Client: The target is a bacterial protein-tyrosine-phosphatase: MTTRLLFVCLGNICRSPSAENIMNYLLEQRDLQQQVSCDSAGTSSYHIGSPPDSRMSSAAKKRGIKLVGRAREFTVNDFDQFDLILAMDDSNYRNILSLDSSGQYGHKVKRMCEFCREHPDREVPDPYYGGADGFDYVIDLLMDACDGLLQEIEV

The starting minibinder is: SALSVVEEAMERLERYERRVFRRLKAVKASRKDSKAGREEERELERELNEAWKMYNALFDLSEYLREQQQ

Predicted complex (target, then binder):
């Protein structure tokens, strides 16, 4: 029985692929790959097929984490393929739920910052449009949130 | 040096990205729900994506060049 996580942001090049690769890093460190799996997707098609952002990858590398994957779009099929869907910000959250025409999947969709233990943020900031320090901050925020999320699903 | 040339290009491209992003933010804030407004948004987003692709290529090259100077 494997808990299936999906991380969702706008472009699937910064925040959500970082969360996915951070979670995979934590799962490997704790030998939990059989209990939890994860993926990421974006609410837009702007970057489909693109690798993670190089600046974000550089920030993750400083923490020993390699970002891999290719951007893909979130689709209605993801509601059935995943047990928990983590929205990086409120716009992502609303866009995900807009695809749930029947209203039956709302219980699966949570905000990523609900799982932060050491950061006051209510949303994961989009570093793509921010300053250079934003990439390091978002990696640290997502490490906190991923750890908190893993603790919640392990209880 | 090749590294300094690449870094100068990255700085210029980042400034361009910020100008386009500021324009996109302003267009979105106006909330003009018109065909012309939606078309301008799409064009600015495309410009950002193309600039992003170029920046990432230059960034990767700059990292390679730094490693060669170790």
């Amino acid at each position: 029985m494997t808990t299936r996580l999906l991380f969702v942001c706008l472009g699937n090049i910064c925040r959500s692929p970082s969360a996915e690769n951070i979670m995979n890093y934590l799962l490997e460190q704790r030998d939990l790959q059989q209990q939890v799996s994860c993926d990421s997707a974006g609410t837009s098609s702007y970057h489909i097929g693109s690798p993670p952002d190089s600046r974000m990858s550089s920030a993750a590398k400083k923490r020993g984490i390699k970002l891999v994957g290719r951007a893909r779009e979130f689709t209605v099929n993801d509601f059935d393929q995943f047990d928990l869907i983590l929205a990086m910000d409120d716009s992502n959250y609303r866009n995900i739920l807009s695809l749930d025409s029947s209203g039956q999947y709302g219980h699966k969709v949570k905000r990523m910052c609900e799982f932060c233990r050491e950061h006051p943020d209510r949303e994961v900031p989009d570093p793509y449009y921010g300053g250079a320090d934003g990439f390091d901050y978002v990696i640290d925020l997502l490490m906190d949130a991923c750890d908190g999320l893993l603790q919640e699903i392990e209880v | 040096s090749a590294l300094s040339v690449v870094e100068e290009a990255m700085e210029r491209l980042e400034r361009y990205e910020r100008r386009v992003f500021r324009r996109l933010k302003a267009v979105k804030a106006s909330r003009k729900d018109s065909k012309a407004g939606r078309e301008e948004e799409r064009e600015l987003e495309r410009e950002l994506n193309e600039a992003w692709k170029m920046y990432n290529a230059l960034f990767d090259l700059s990292e390679y060049l730094r490693e060669q100077q170790q």

How does it sit?

Consultant: Two helices meet the target. On helix 1, E17 forms a salt bridge with target R55, and F21 rests on target Y129. On helix 2, N49 hydrogen-bonds to target Y46 and H47, W52 lies among target I13, H47, S50, D53 and Y128, and Y55, N56, F59 and D60 face the target helix bearing S54, R55 and S58. All structures and effects on binding here are computed, not measured.

Client: What do E14I, N49S and W52F do?

Consultant: They make a far better predicted binder, which becomes the working design. Unlike E14, I14 packs against target Y128 and Y129, and binder E17 now reaches both. S49 keeps the bond to target Y46's backbone but releases H47. F52 keeps tryptophan's neighbors without its hydrogen bond to target D53. Covering the tyrosines plausibly helps, though no edit is isolated.

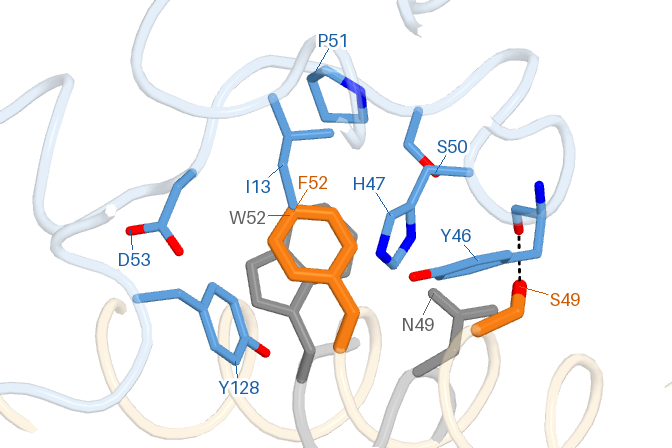
W52F and N49S, old side chains gray and new orange, with target residues including Y46, H47 and D53 in blue. Only one of the repeated predictions is pictured each time, with dashes for its possible hydrogen bonds; some don't hold up in repeat predictions, and the text doesn't count them.

Client: And R18F, E45D and L48R?

Consultant: That is a far poorer predicted binder. R18's bond to target Y129's backbone goes, as does the packing of E45 and L48 against target Y46. The binder sits differently, with F18 near target L84 and F115, and R48 against target H107.

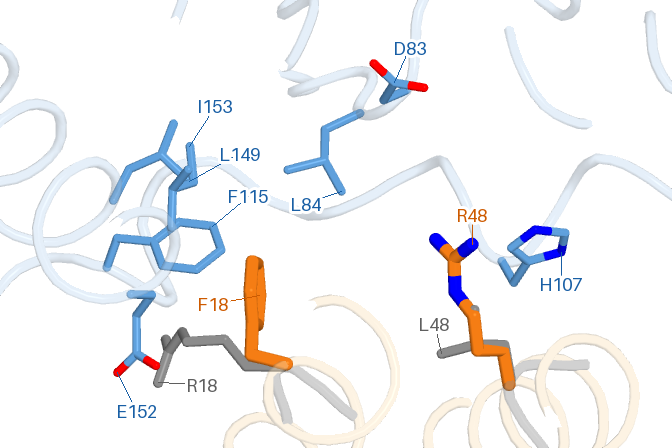
R18F and L48R by target L84, H107 and F115, with the earlier binder overlaid on the variant's pose.

Client: What about E17I, R18L and D60N?

Consultant: The result is a much poorer predicted binder, with no reliable placement. The original residues hydrogen-bond to target Y128, Y129 and S54, respectively. Isoleucine and leucine side chains cannot form such bonds, which may contribute.

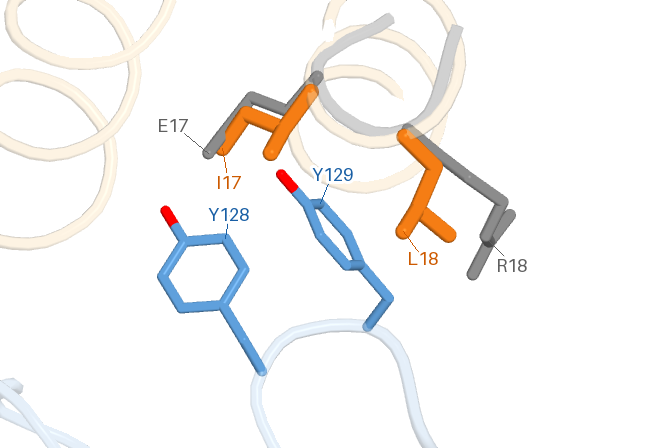
E17I and R18L overlaid on the earlier pose, beside target Y128 and Y129.

Client: How do E8R and R18Y fare?

Consultant: Predicted binding is about unchanged, so neither is kept. Position 8 makes no steady contact. Y18 still packs against target Y129 but lacks arginine's bond to its backbone.

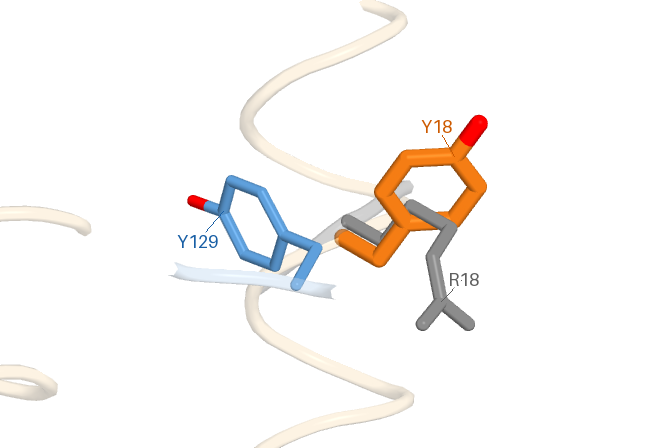
R18Y beside target Y129.

Client: Suppose R18Y comes with E39R?

Consultant: It is a comparable predicted binder, and the working design stays. Y18 again leans on target Y129, while position 39 engages nothing on the target with either charge.

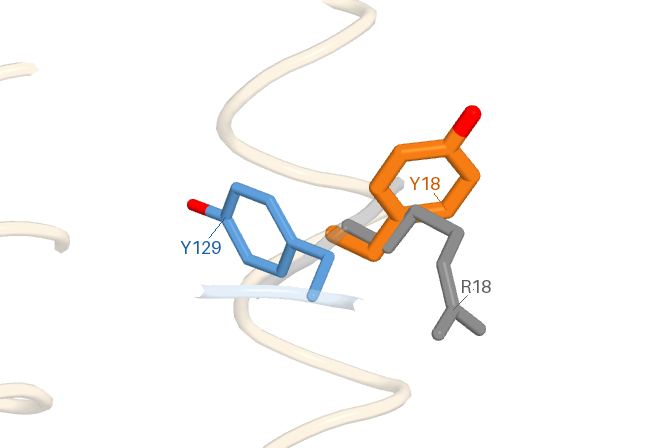
R18Y with target Y129.

Client: And R18Y with S4A and S30A?

Consultant: Neither a better nor a poorer predicted binder emerges, so nothing carries forward. Positions 4 and 30 lie outside the interface. Binder R18's hydrogen bond appears dispensable, at least when a ring packs against target Y129 instead.

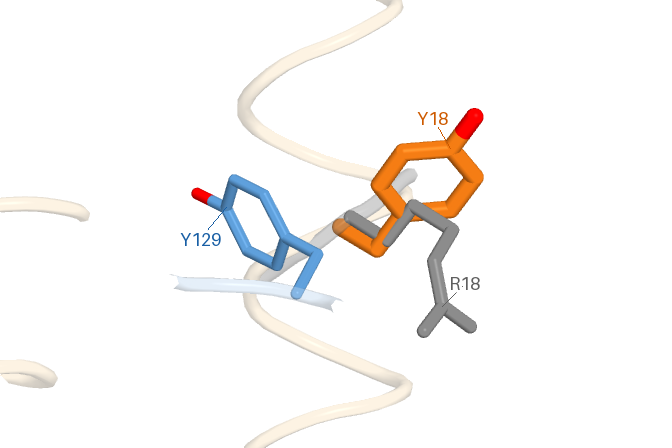
Target Y129 and the R18Y edit.

Client: What follows from E17K, F21L and L48A?

Consultant: A far poorer predicted binder, whose position is uncertain. The edits reverse a charge beside target Y128, remove a ring from target L10 and Y129, and shorten a side chain touching target Y46. Any could be responsible.

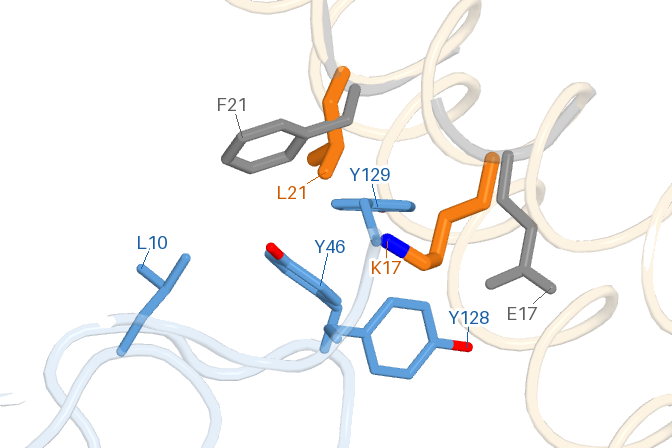
E17K and F21L overlaid on the earlier pose, near target L10, Y128 and Y129.

Client: How about I14R, K25Q and S49H?

Consultant: This step gives a much poorer predicted binder. All three new residues add hydrogen bonds, but R14 gives up isoleucine's packing against target Y128 and Y129 and brings positive charge near target R55. Repulsion may outweigh the added bonds.

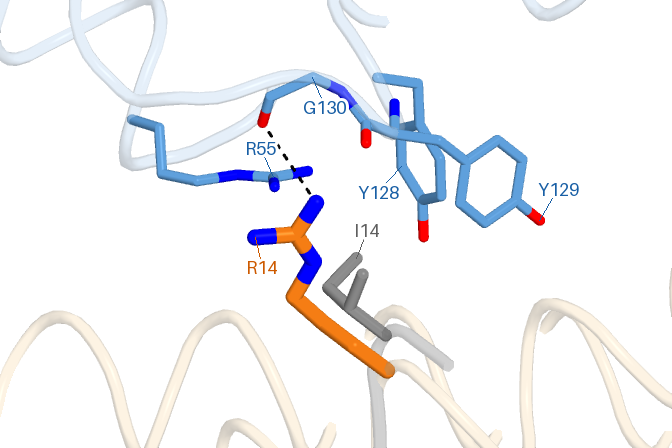
I14R among target R55, Y128, Y129 and G130.

Client: And I14K with R18L?

Consultant: That too is a far poorer predicted binder. Both residues touch target Y129, but the bonds from binder positions 18 and 49 to the target backbone vanish. K14 sits near target R55, again suggesting repulsion.

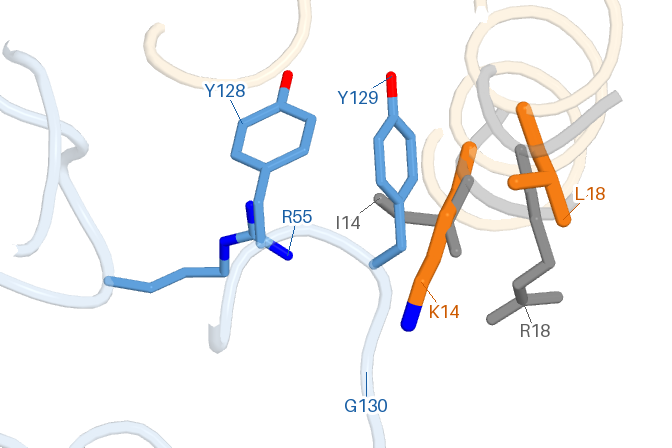
I14K and R18L near target R55, Y128 and Y129.

Client: What do S49T and E63D give?

Consultant: A poorer predicted binder. T49 keeps the bond to target Y46, D63 loses only a glancing touch on target S58, and binder N56 gains a bond to target P52's backbone. These contacts don't explain the decline.

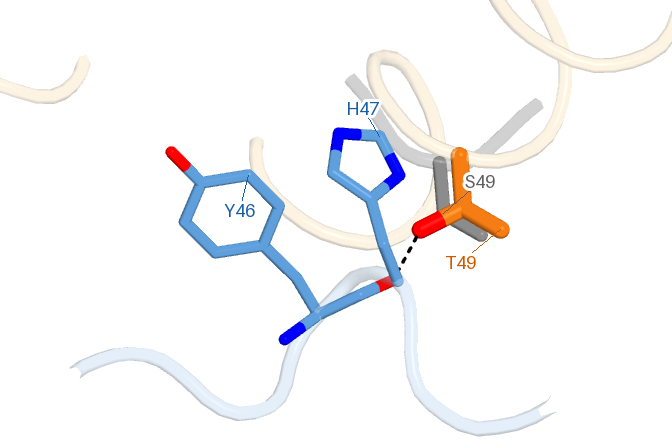
S49T beside target Y46 and H47.

Client: What of E17R, F52Q and K53G?

Consultant: Together they yield a far poorer predicted binder that cannot be placed confidently. Polar glutamine replaces the ring between target I13, H47 and Y128, and position 17 reverses charge. K53 only grazes target S50, but glycine could loosen helix 2.

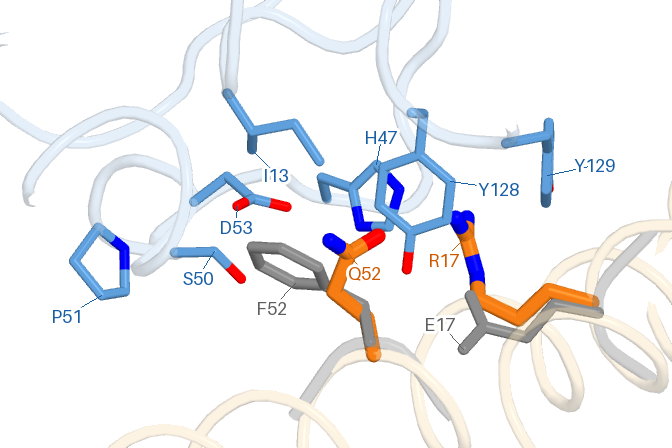
F52Q and E17R overlaid on the earlier pose, near target I13, H47, Y128 and Y129.

Client: And K25Q with Y55L?

Consultant: This is a better predicted binder, and both edits enter the working design. Position 25 has no steady contact before or after. Binder L55 retains tyrosine's packing against target R55 and adds target Y128, which binder I14 releases. Leucine may fit that space more neatly, though its effect isn't isolated.

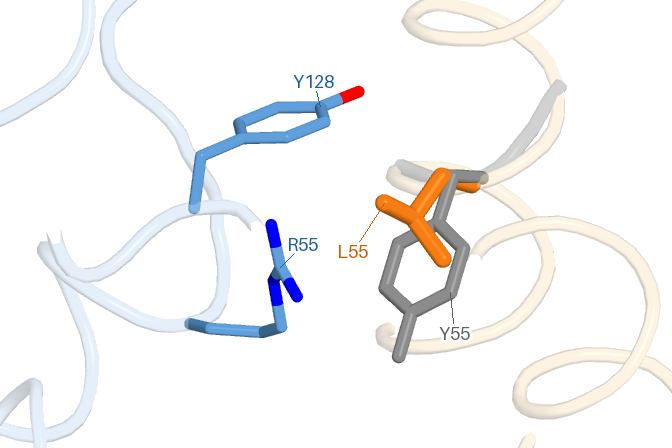
Y55L with target R55 and Y128.

Client: From there, what do R18K, E45Q and F59M do?

Consultant: They make a poorer predicted binder. Q45 still touches target Y46, but K18 lacks the bond to target Y129, and M59 misses target S58. Helix 1 gains contacts with target Y46 while binder S49 loses its bond there, apparently an unfavorable trade overall.

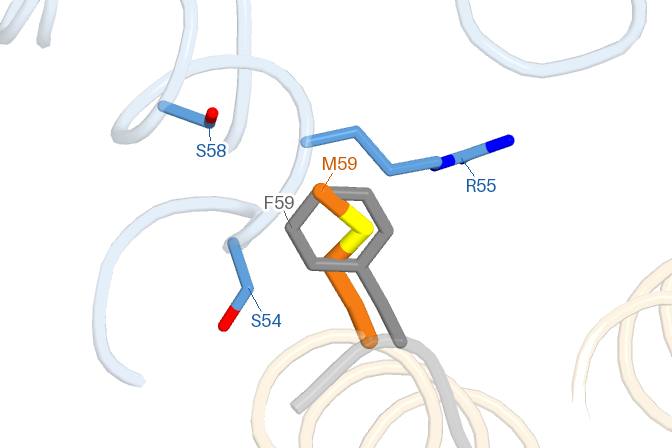
F59M beside target S54, R55 and S58.

Client: How about I14A, R18A and F59Y?

Consultant: The variant is a far poorer predicted binder. Y59 adds a hydrogen bond to target S58, but A14 leaves target Y129 and A18 merely packs there. Binder L55's packing and S49's bond also disappear, suggesting disruption across both helices.

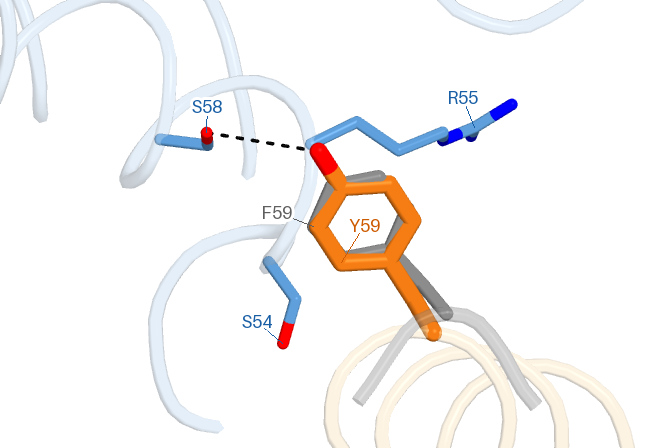
F59Y beside target S54, R55 and S58.

Client: What happens with E17F, F52H and L55E?

Consultant: A much poorer predicted binder results, with no dependable pose. All three original residues touch target Y128. Removing E17's hydrogen bond while making the other two more polar probably suits that ring badly.

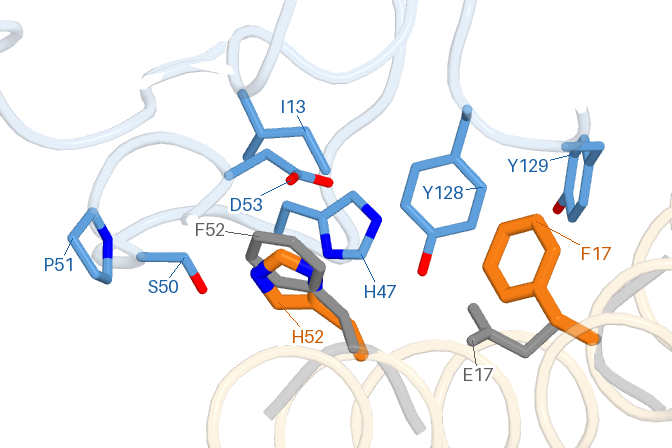
F52H and E17F overlaid on the earlier pose, near target H47, Y128 and Y129.

Client: And E39R, E45K and F52V?

Consultant: This is also a far poorer predicted binder, of uncertain placement. Valine is probably too short to span target I13, H47 and Y128, and position 45 reverses charge beside target Y46. E39R, tolerated earlier, is less suspect.

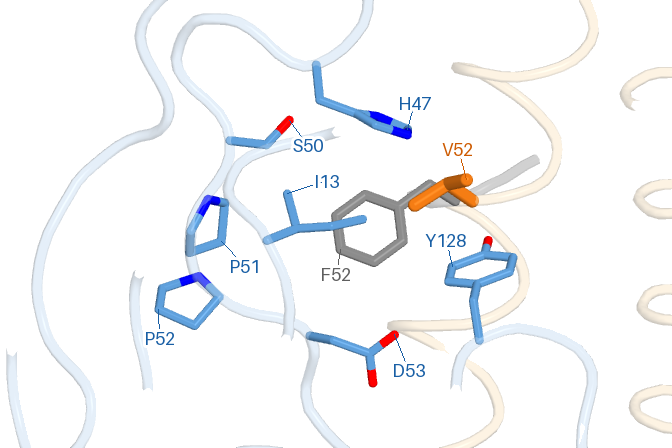
F52V overlaid on the earlier pose, among target I13, H47, D53 and Y128.

Client: What about E17Q, F52Y and E63Q?

Consultant: They produce a far poorer predicted binder. The pose shifts, and none of the three keeps a steady contact. Tyrosine's hydroxyl may not fit phenylalanine's niche, or position 17 may need its charge.

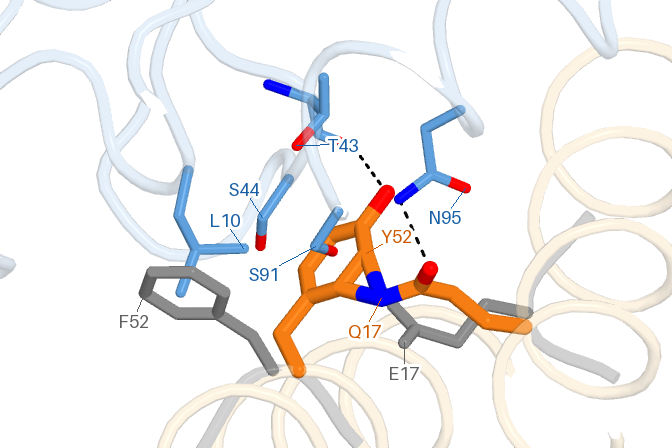
F52Y and E17Q with target L10, T43 and S44, the earlier binder overlaid on the variant's pose.

Client: How do A2L and M54T fare?

Consultant: They leave a roughly equivalent predicted binder and are not kept. Neither binder position engages the target before or after.

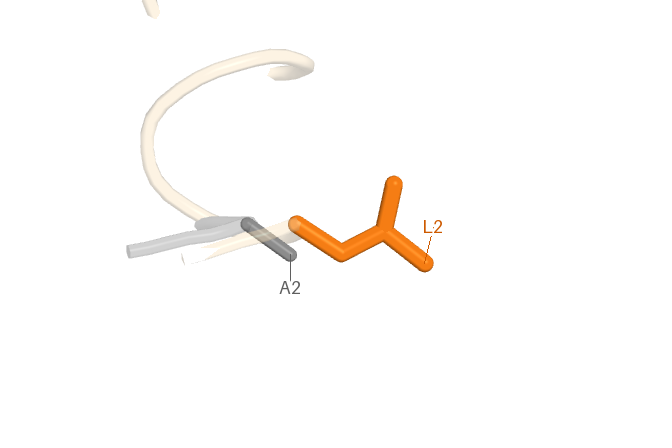
A2L, with no target residue close enough to draw.

Client: And E45D, F59L and D60G?

Consultant: That step gives a much poorer predicted binder, lacking a trustworthy pose. It shortens the side chain against target Y46, removes the ring covering target S54, R55 and S58, and deletes a hydrogen-bond partner of target S54. Their shares cannot be separated.

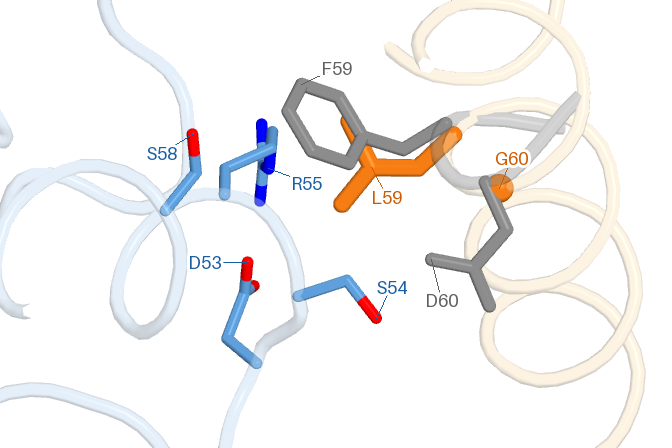
F59L and D60G overlaid on the earlier pose, near target S54, R55 and S58.

Client: Which design is best overall?

Consultant: The working design carrying E14I, K25Q, N49S, W52F and Y55L, a far better predicted binder than the start, with a confidently modelled interface: SALSVVEEAMERLIRYERRVFRRLQAVKASRKDSKAGREEERELERELSEAFKMLNALFDLSEYLREQQQ

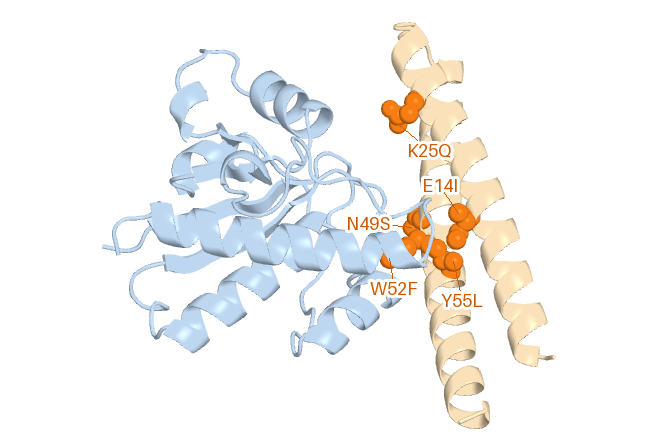
The final complex, target pale blue and binder pale orange, with side chains that differ from the start as orange spheres.

Client: What does this target want from a binder?

Consultant: The predictions favor covering target Y128 and Y129 with nonpolar I14, F21 and L55, alongside hydrogen-bonding E17 and either arginine or tyrosine at binder position 18. They favor phenylalanine at binder position 52, between target I13, H47 and Y128. On one flank, E45, L48 and a small polar S49 hold target Y46. On the other, aromatic F59 and polar N56 and D60 hold the target helix around S54.

They disfavor positive charge at binder position 14, near target R55, and variants that replace E17 or F59 or put valine, glutamine, histidine or tyrosine at binder position 52. Because the edits come in groups, these preferences are inferences, but added hydrogen bonds repeatedly fail to make up for lost packing.